A phenylalanine on a strand of the target, putative thioredoxin-2, sits at the middle of the site covered by this 63-residue minibinder. All structures and binding outcomes here are computed, not measured.

Target sequence: MSNTVELTKENFDDIVPGPEGKDFVFIDFWAGWCGPCRQFAPVYEKAAERHPDLVFAKVDTEAQQELASAFGIQSIPTLAIIREGVLVFSQAGALPEPVFEDLIGQARNLDMTEVKRKVAEEQAAEGQA

Starting binder: QKFEEREEEFKREADSLPPNPKSAEEFQRLFQEFFAETDDEEEQKEFLRINLEYSLRFPRPFR

The predicted pose of the binder on its target:
Amino acid sequence: MSNTVELTKENFDDIVPGPEGKDFVFIDFWAGWCGPCRQFAPVYEKAAERHPDLVFAKVDTEAQQELASAFGIQSIPTLAIIREGVLVFSQAGALPEPVFEDLIGQARNLDMTEVKRKVAEEQAAEGQA
Amino acid sequence: QKFEEREEEFKREADSLPPNPKSAEEFQRLFQEFFAETDDEEEQKEFLRINLEYSLRFPRPFR
């Protein structure tokens, strides 16, 4: 049984409930025609099995074009990380297994109090434009 | 070109971006240019660490 979840426009709020839900969600944006996506898929699936406390979602960009557009996806595969309502990582490219495992560890080690403070400061600064 | 020089060049270019959400797409493109040329796994890990640190300068709250 795969430990990954299909993310759609319809279930998005259930999978990514926002900061009050204490979400920590990885998203793999993919398509069936994409060779590098197929190479990354087993790395992503193994990570989901190794980290059952984290949510590993996948978005089929052909079936979920609106969702992909909302994230600004311009190339695939793209990996996004949402933690406590903040998009802390969004980058194109497939990663080797050791590199992806290291990235997961780094995302766990983020100081989310500091992250949220910086987001609040930047939003206040934009309001002054 | 040595990895340390490439890392410093990336940081200089990223530092030139205005620290607001409108720079997020440009930061992503800039990072991709440097990362695509990096095939050593330890160097990839370091670039990704820098990405996480710098992307907080261009935060995009989701929701």

That phenylalanine is target F89, and the binder's third helix meets it with L48, N51 and L52. The second helix faces target Q91 and L95, while the tail reaches target F12 and D13. Mutations are always in the binder, and each variant is built on and compared with the working design, the best so far.

For the binder in complex with the target, E41K/S55L is predicted to be strongly affinity-reducing. In helix 3, E41 rests on target V99 and S55 hydrogen-bonds to the backbone of target V88. The variant cannot be placed reliably, so either the reversed charge or the lost hydroxyl could be responsible.

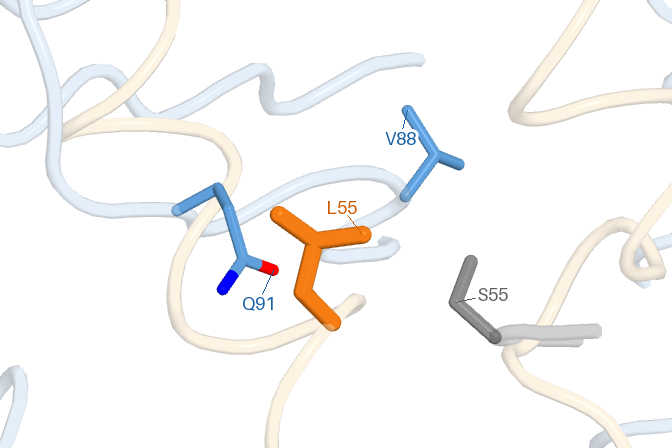
S55L, overlaid on the earlier pose, with the old side chain gray, the new one orange and target V88 and Q91 blue. Throughout, dashed lines are the polar contacts of just the one model drawn; some don't hold up in repeat predictions, and the text doesn't count them.

Here R60F/P61A is examined, and predicted binding is essentially unaffected. In the tail, phenylalanine lies against target L87 as arginine does, while alanine gives up only proline's glancing contacts. Neither original side chain seems essential in this setting, and the starting binder remains the working design.

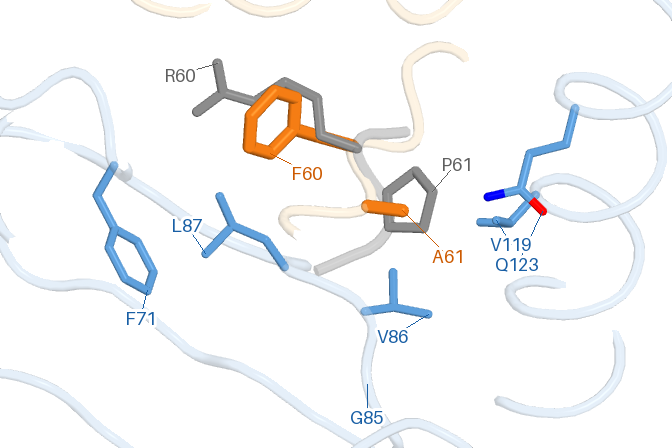
R60F/P61A with target G85, L87, V119 and Q123.

Here E41L/Q44M/L52I raises predicted binding. Early in helix 3, E41 and Q44 both touch target V99. Their replacements keep that contact and add target P96, with L41 also reaching P98. I52 retains target L103 and trades V88, F89 and Q106 for L110. Nonpolar side chains plausibly suit the proline and valine patch better, though no mutation is isolated. All three enter the working design.

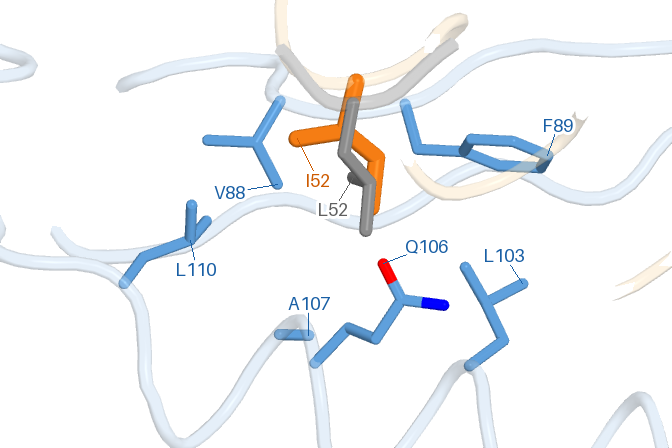
L52I among target V88, F89, L103, Q106 and L110.

In the modelled complex, R6L/L56P is a strongly affinity-reducing change. R6, in helix 1, has no lasting target contact, whereas L56 sits against target V88 and V115. No dependable pose emerges. Proline lacks the backbone NH that helices use for hydrogen bonding, so it may distort helix 3.

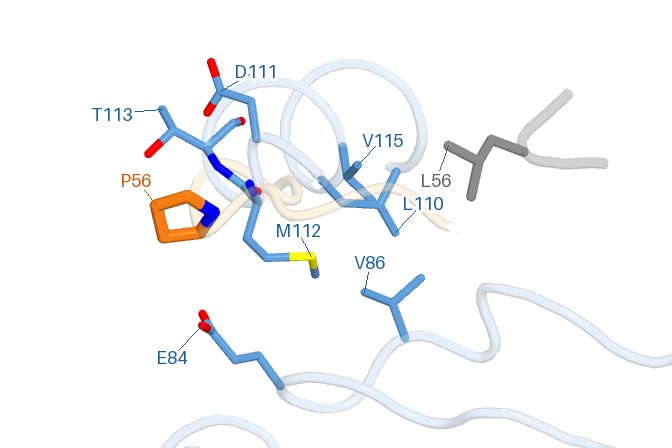
L56P, overlaid on the earlier pose, near target V86, L110 and V115.

Here Q28L/K45W/P59V is examined, and predicted binding is greatly diminished. Q28, in helix 2, hydrogen-bonds to target S90 and Q91, K45 lies against target V99 and D102, and P59 meets target V119 and E122. The variant's placement is uncertain. Losing the glutamine amide, or the positive charge beside acidic D102, could each contribute.

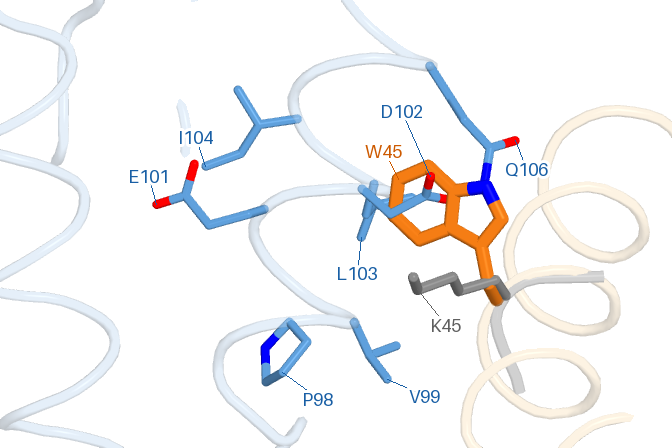
K45W, overlaid on the earlier pose, with target V99, D102 and Q106.

Here K45H/L56M sharply lowers predicted binding. The contacts of K45 with target V99 and D102, and of L56 with target V88 and V115, give way to an uncertain pose. Histidine is shorter than lysine and mostly uncharged, and methionine is more flexible than leucine, so either might fit less well.

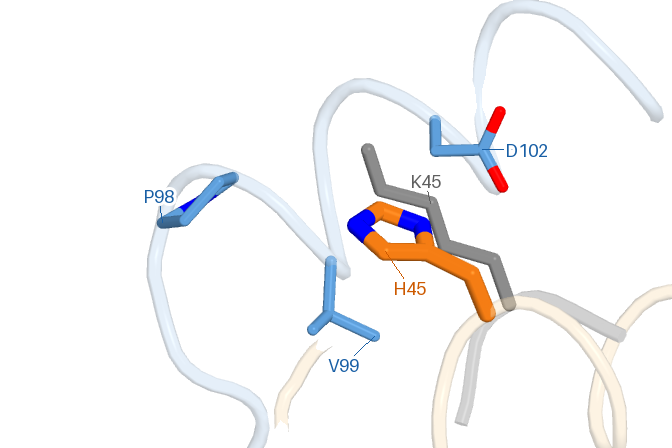
K45H beside target P98, V99 and D102.

For the bound complex, E25D/Q28F/R49V is computed to be strongly affinity-reducing. Shortening E25 turns its hydrogen bond to target Q74 into a faint touch. F28 leans on target S90 without glutamine's hydrogen bonds, while V49 still meets target Q106. The lost polar bonds from helix 2 are a plausible cause.

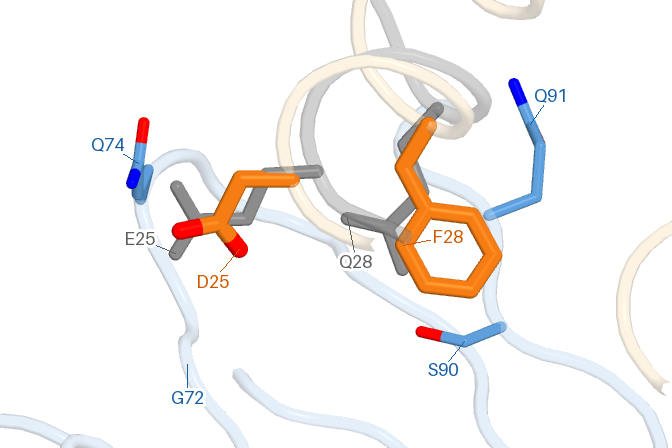
E25D/Q28F with target G72, Q74, S90 and Q91.

Here Q28S/R49Q/L56V is examined, and modelled binding is diminished. S28 bonds to target Q91 but no longer to S90, Q49 stays on target Q106, and the smaller V56 keeps target V115 but loses V88. Binder R57 also comes close to target K118, so repulsion between positive charges may add to the thinner packing.

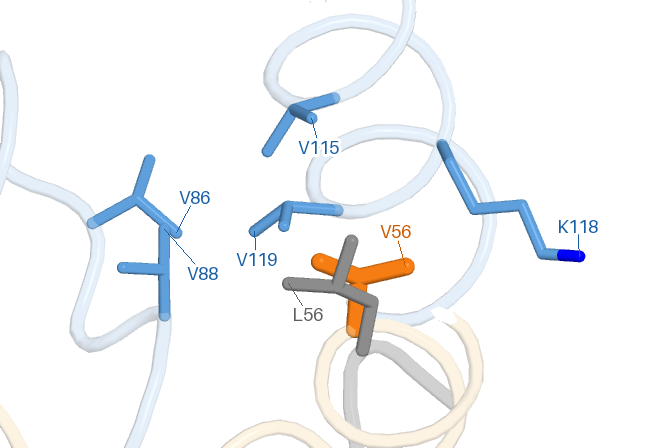
L56V with target V88, V115, K118 and V119.

Here R49N/R63K lowers predicted binding. N49 preserves the contact with target Q106. At the tail's tip, R63 forms a salt bridge with target D13 and a hydrogen bond to the backbone of target V16, but K63 merely grazes target F12. Although binder F62 gains contact with target V16, this suggests that charge alone cannot replace arginine's broad hydrogen-bonding group.

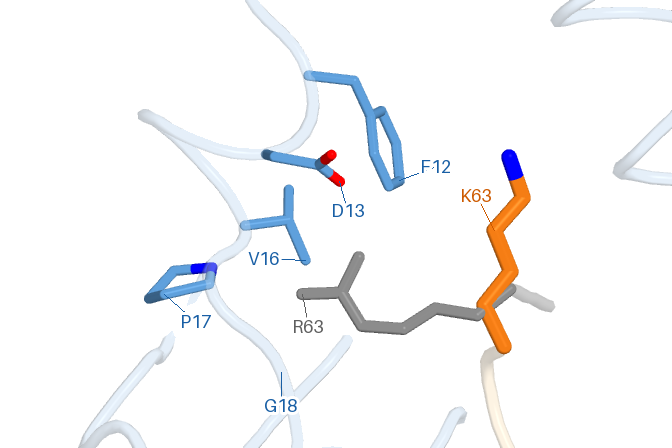
R63K near target F12, D13 and V16.

In complex with the target, S23R/F31A is predicted to be affinity-enhancing. In helix 2, R23 brushes target E126 where serine has no stable contact, and A31 largely gives up phenylalanine's contact with target Q91. Binder Q32, F35 and L48 gain packing on target A92, Q91 and V99 respectively, while P21 loses target E126 and I52 loses target L110. Removing the ring may let the helices settle closer, though R23 could also contribute. Both mutations join the working design.

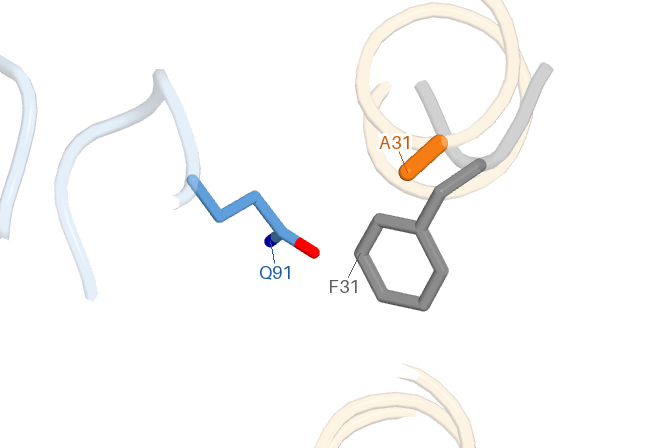
F31A beside target Q91.

Here Q28E/Q32F/N51Q is examined, and predicted binding is diminished. E28 rests on target S90, which Q28 now only skims. F32 spreads over target Q91, A92 and G93 but forfeits glutamine's hydrogen bond to target S75. Q51 keeps asparagine's contacts with target F89 and Q91. The added packing may not repay the lost bond.

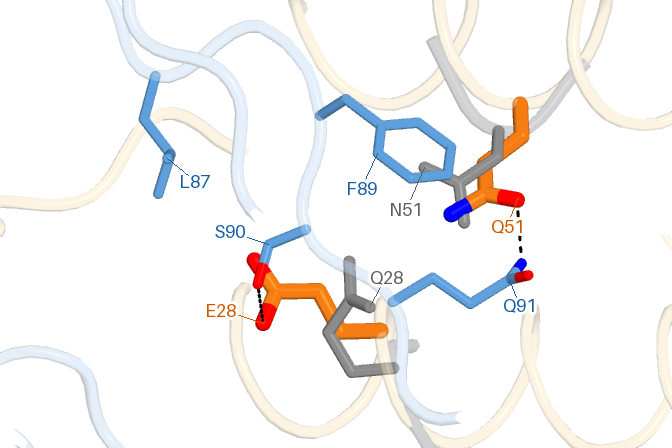
Q28E/N51Q with target L87, F89, S90 and Q91.

Here S16E/E26A/Q28E greatly lowers modelled binding. Binder positions 16 and 26 have no persistent target contact before or after, and position 28 stays marginal near target S90. I52 even gains target L103, and S55 a bond to the backbone of target V88. The contacts do not explain this loss.

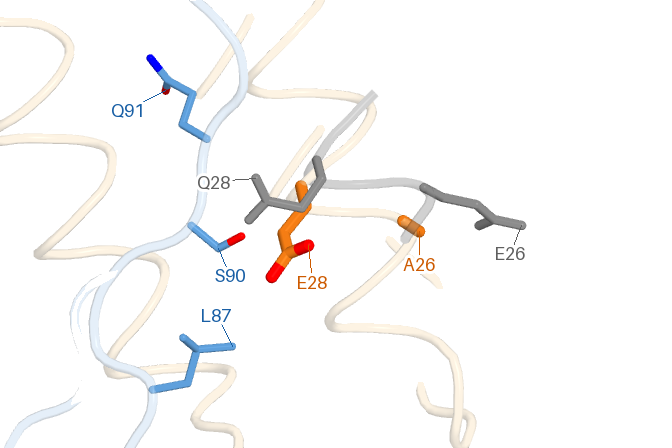
E26A/Q28E with target L87, S90 and Q91.

For the modelled complex, R6L/N51Q/L56P is a strongly affinity-reducing change. R6 makes no regular contact, but N51 engages target F89 and Q91, and L56 nestles among target V88, V115 and V119. The variant has no trustworthy pose, again consistent with proline disturbing helix 3.

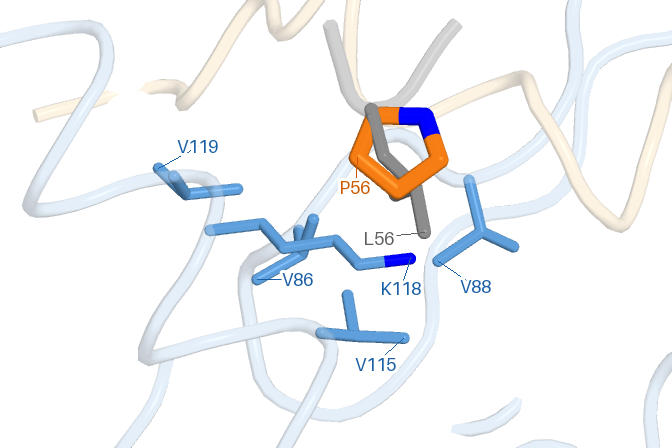
L56P among target V88, V115 and V119.

Here Q32F/N51Q is examined, and computed binding is greatly diminished. F32 keeps target A92 but loses the S75 bond, while Q51 still engages target F89 and Q91. The tail shifts, gaining a backbone bond from F62 to target G85 and losing the bond from R60 to target F71. The same pair fares less badly alongside Q28E, so that mutation is probably not harmful in every setting.

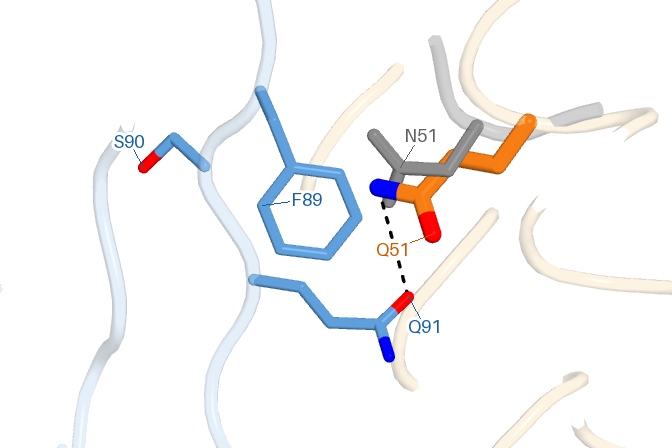
N51Q with target F89, S90 and Q91.

Here T38I/N51Q/S55A sharply lowers predicted binding. Loop position 38 stays off the target, Q51 retains target F89 and Q91, and A55 grazes only V88 of the target strand that serine skims. I52 gains target L103 and L110, but L41, L48 and P59 lose target P98, V99 and Q123 respectively. The longer glutamine may nudge helix 3 out of position.

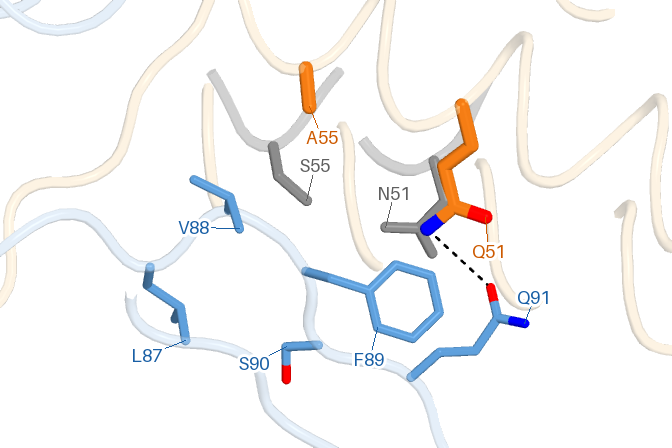
N51Q/S55A along target V88, F89, S90 and Q91.

In complex with the target, L56P/P61V is expected to be strongly affinity-reducing. It removes the leucine lying against target V88, V115 and V119, and a tail proline that only brushes target A70. As with the other L56P variants, no reliable pose is found, which points toward the new helix proline.

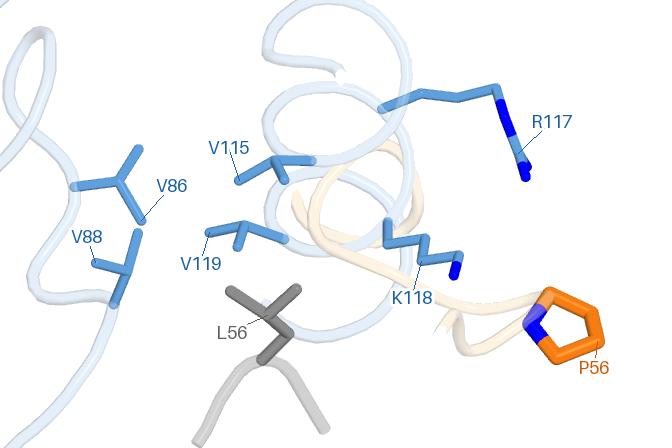
L56P, overlaid on the earlier pose, with target V88, V115 and V119.

The best design overall carries S23R/F31A/E41L/Q44M/L52I. Its interface is confidently modelled, and it is predicted to bind far better than the start.

Final binder: QKFEEREEEFKREADSLPPNPKRAEEFQRLAQEFFAETDDLEEMKEFLRINIEYSLRFPRPFR

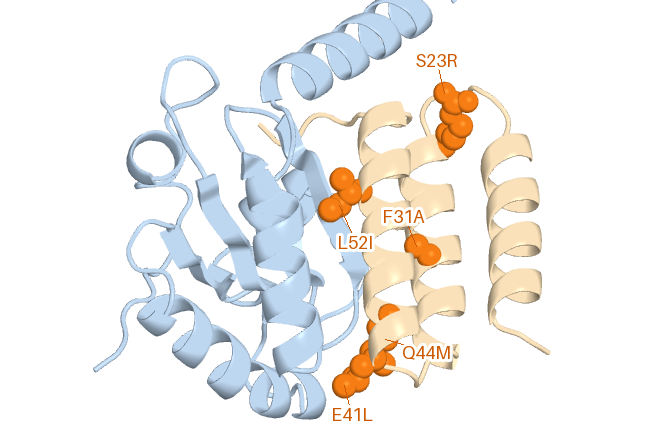
The final complex, with the target pale blue, the binder pale orange and the side chains changed from the start as orange spheres.

The predictions favor a nonpolar face on helix 3: L41 and M44 over target P96 and V99, L48 and I52 on target F89, and L56 among target V88, V115 and V119. Helix 2 adds F35 against target Q91 and L95, and a small residue at 31 is favored, at least together with R23.

Around that core they favor particular polar side chains: Q32 for target S75, N51 for target Q91, and K45 beside target D102. In the tail, aromatic F62 covers target F12, F71 and I82, and R63 pairs with target D13, while positions 60 and 61 show some tolerance.

They most clearly disfavor proline at 56, and every variant with glutamine at 51 or phenylalanine at 32 also loses ground. So do those replacing Q28, K45, R49, S55 or R63, although these mutations always come with others and their individual costs remain uncertain.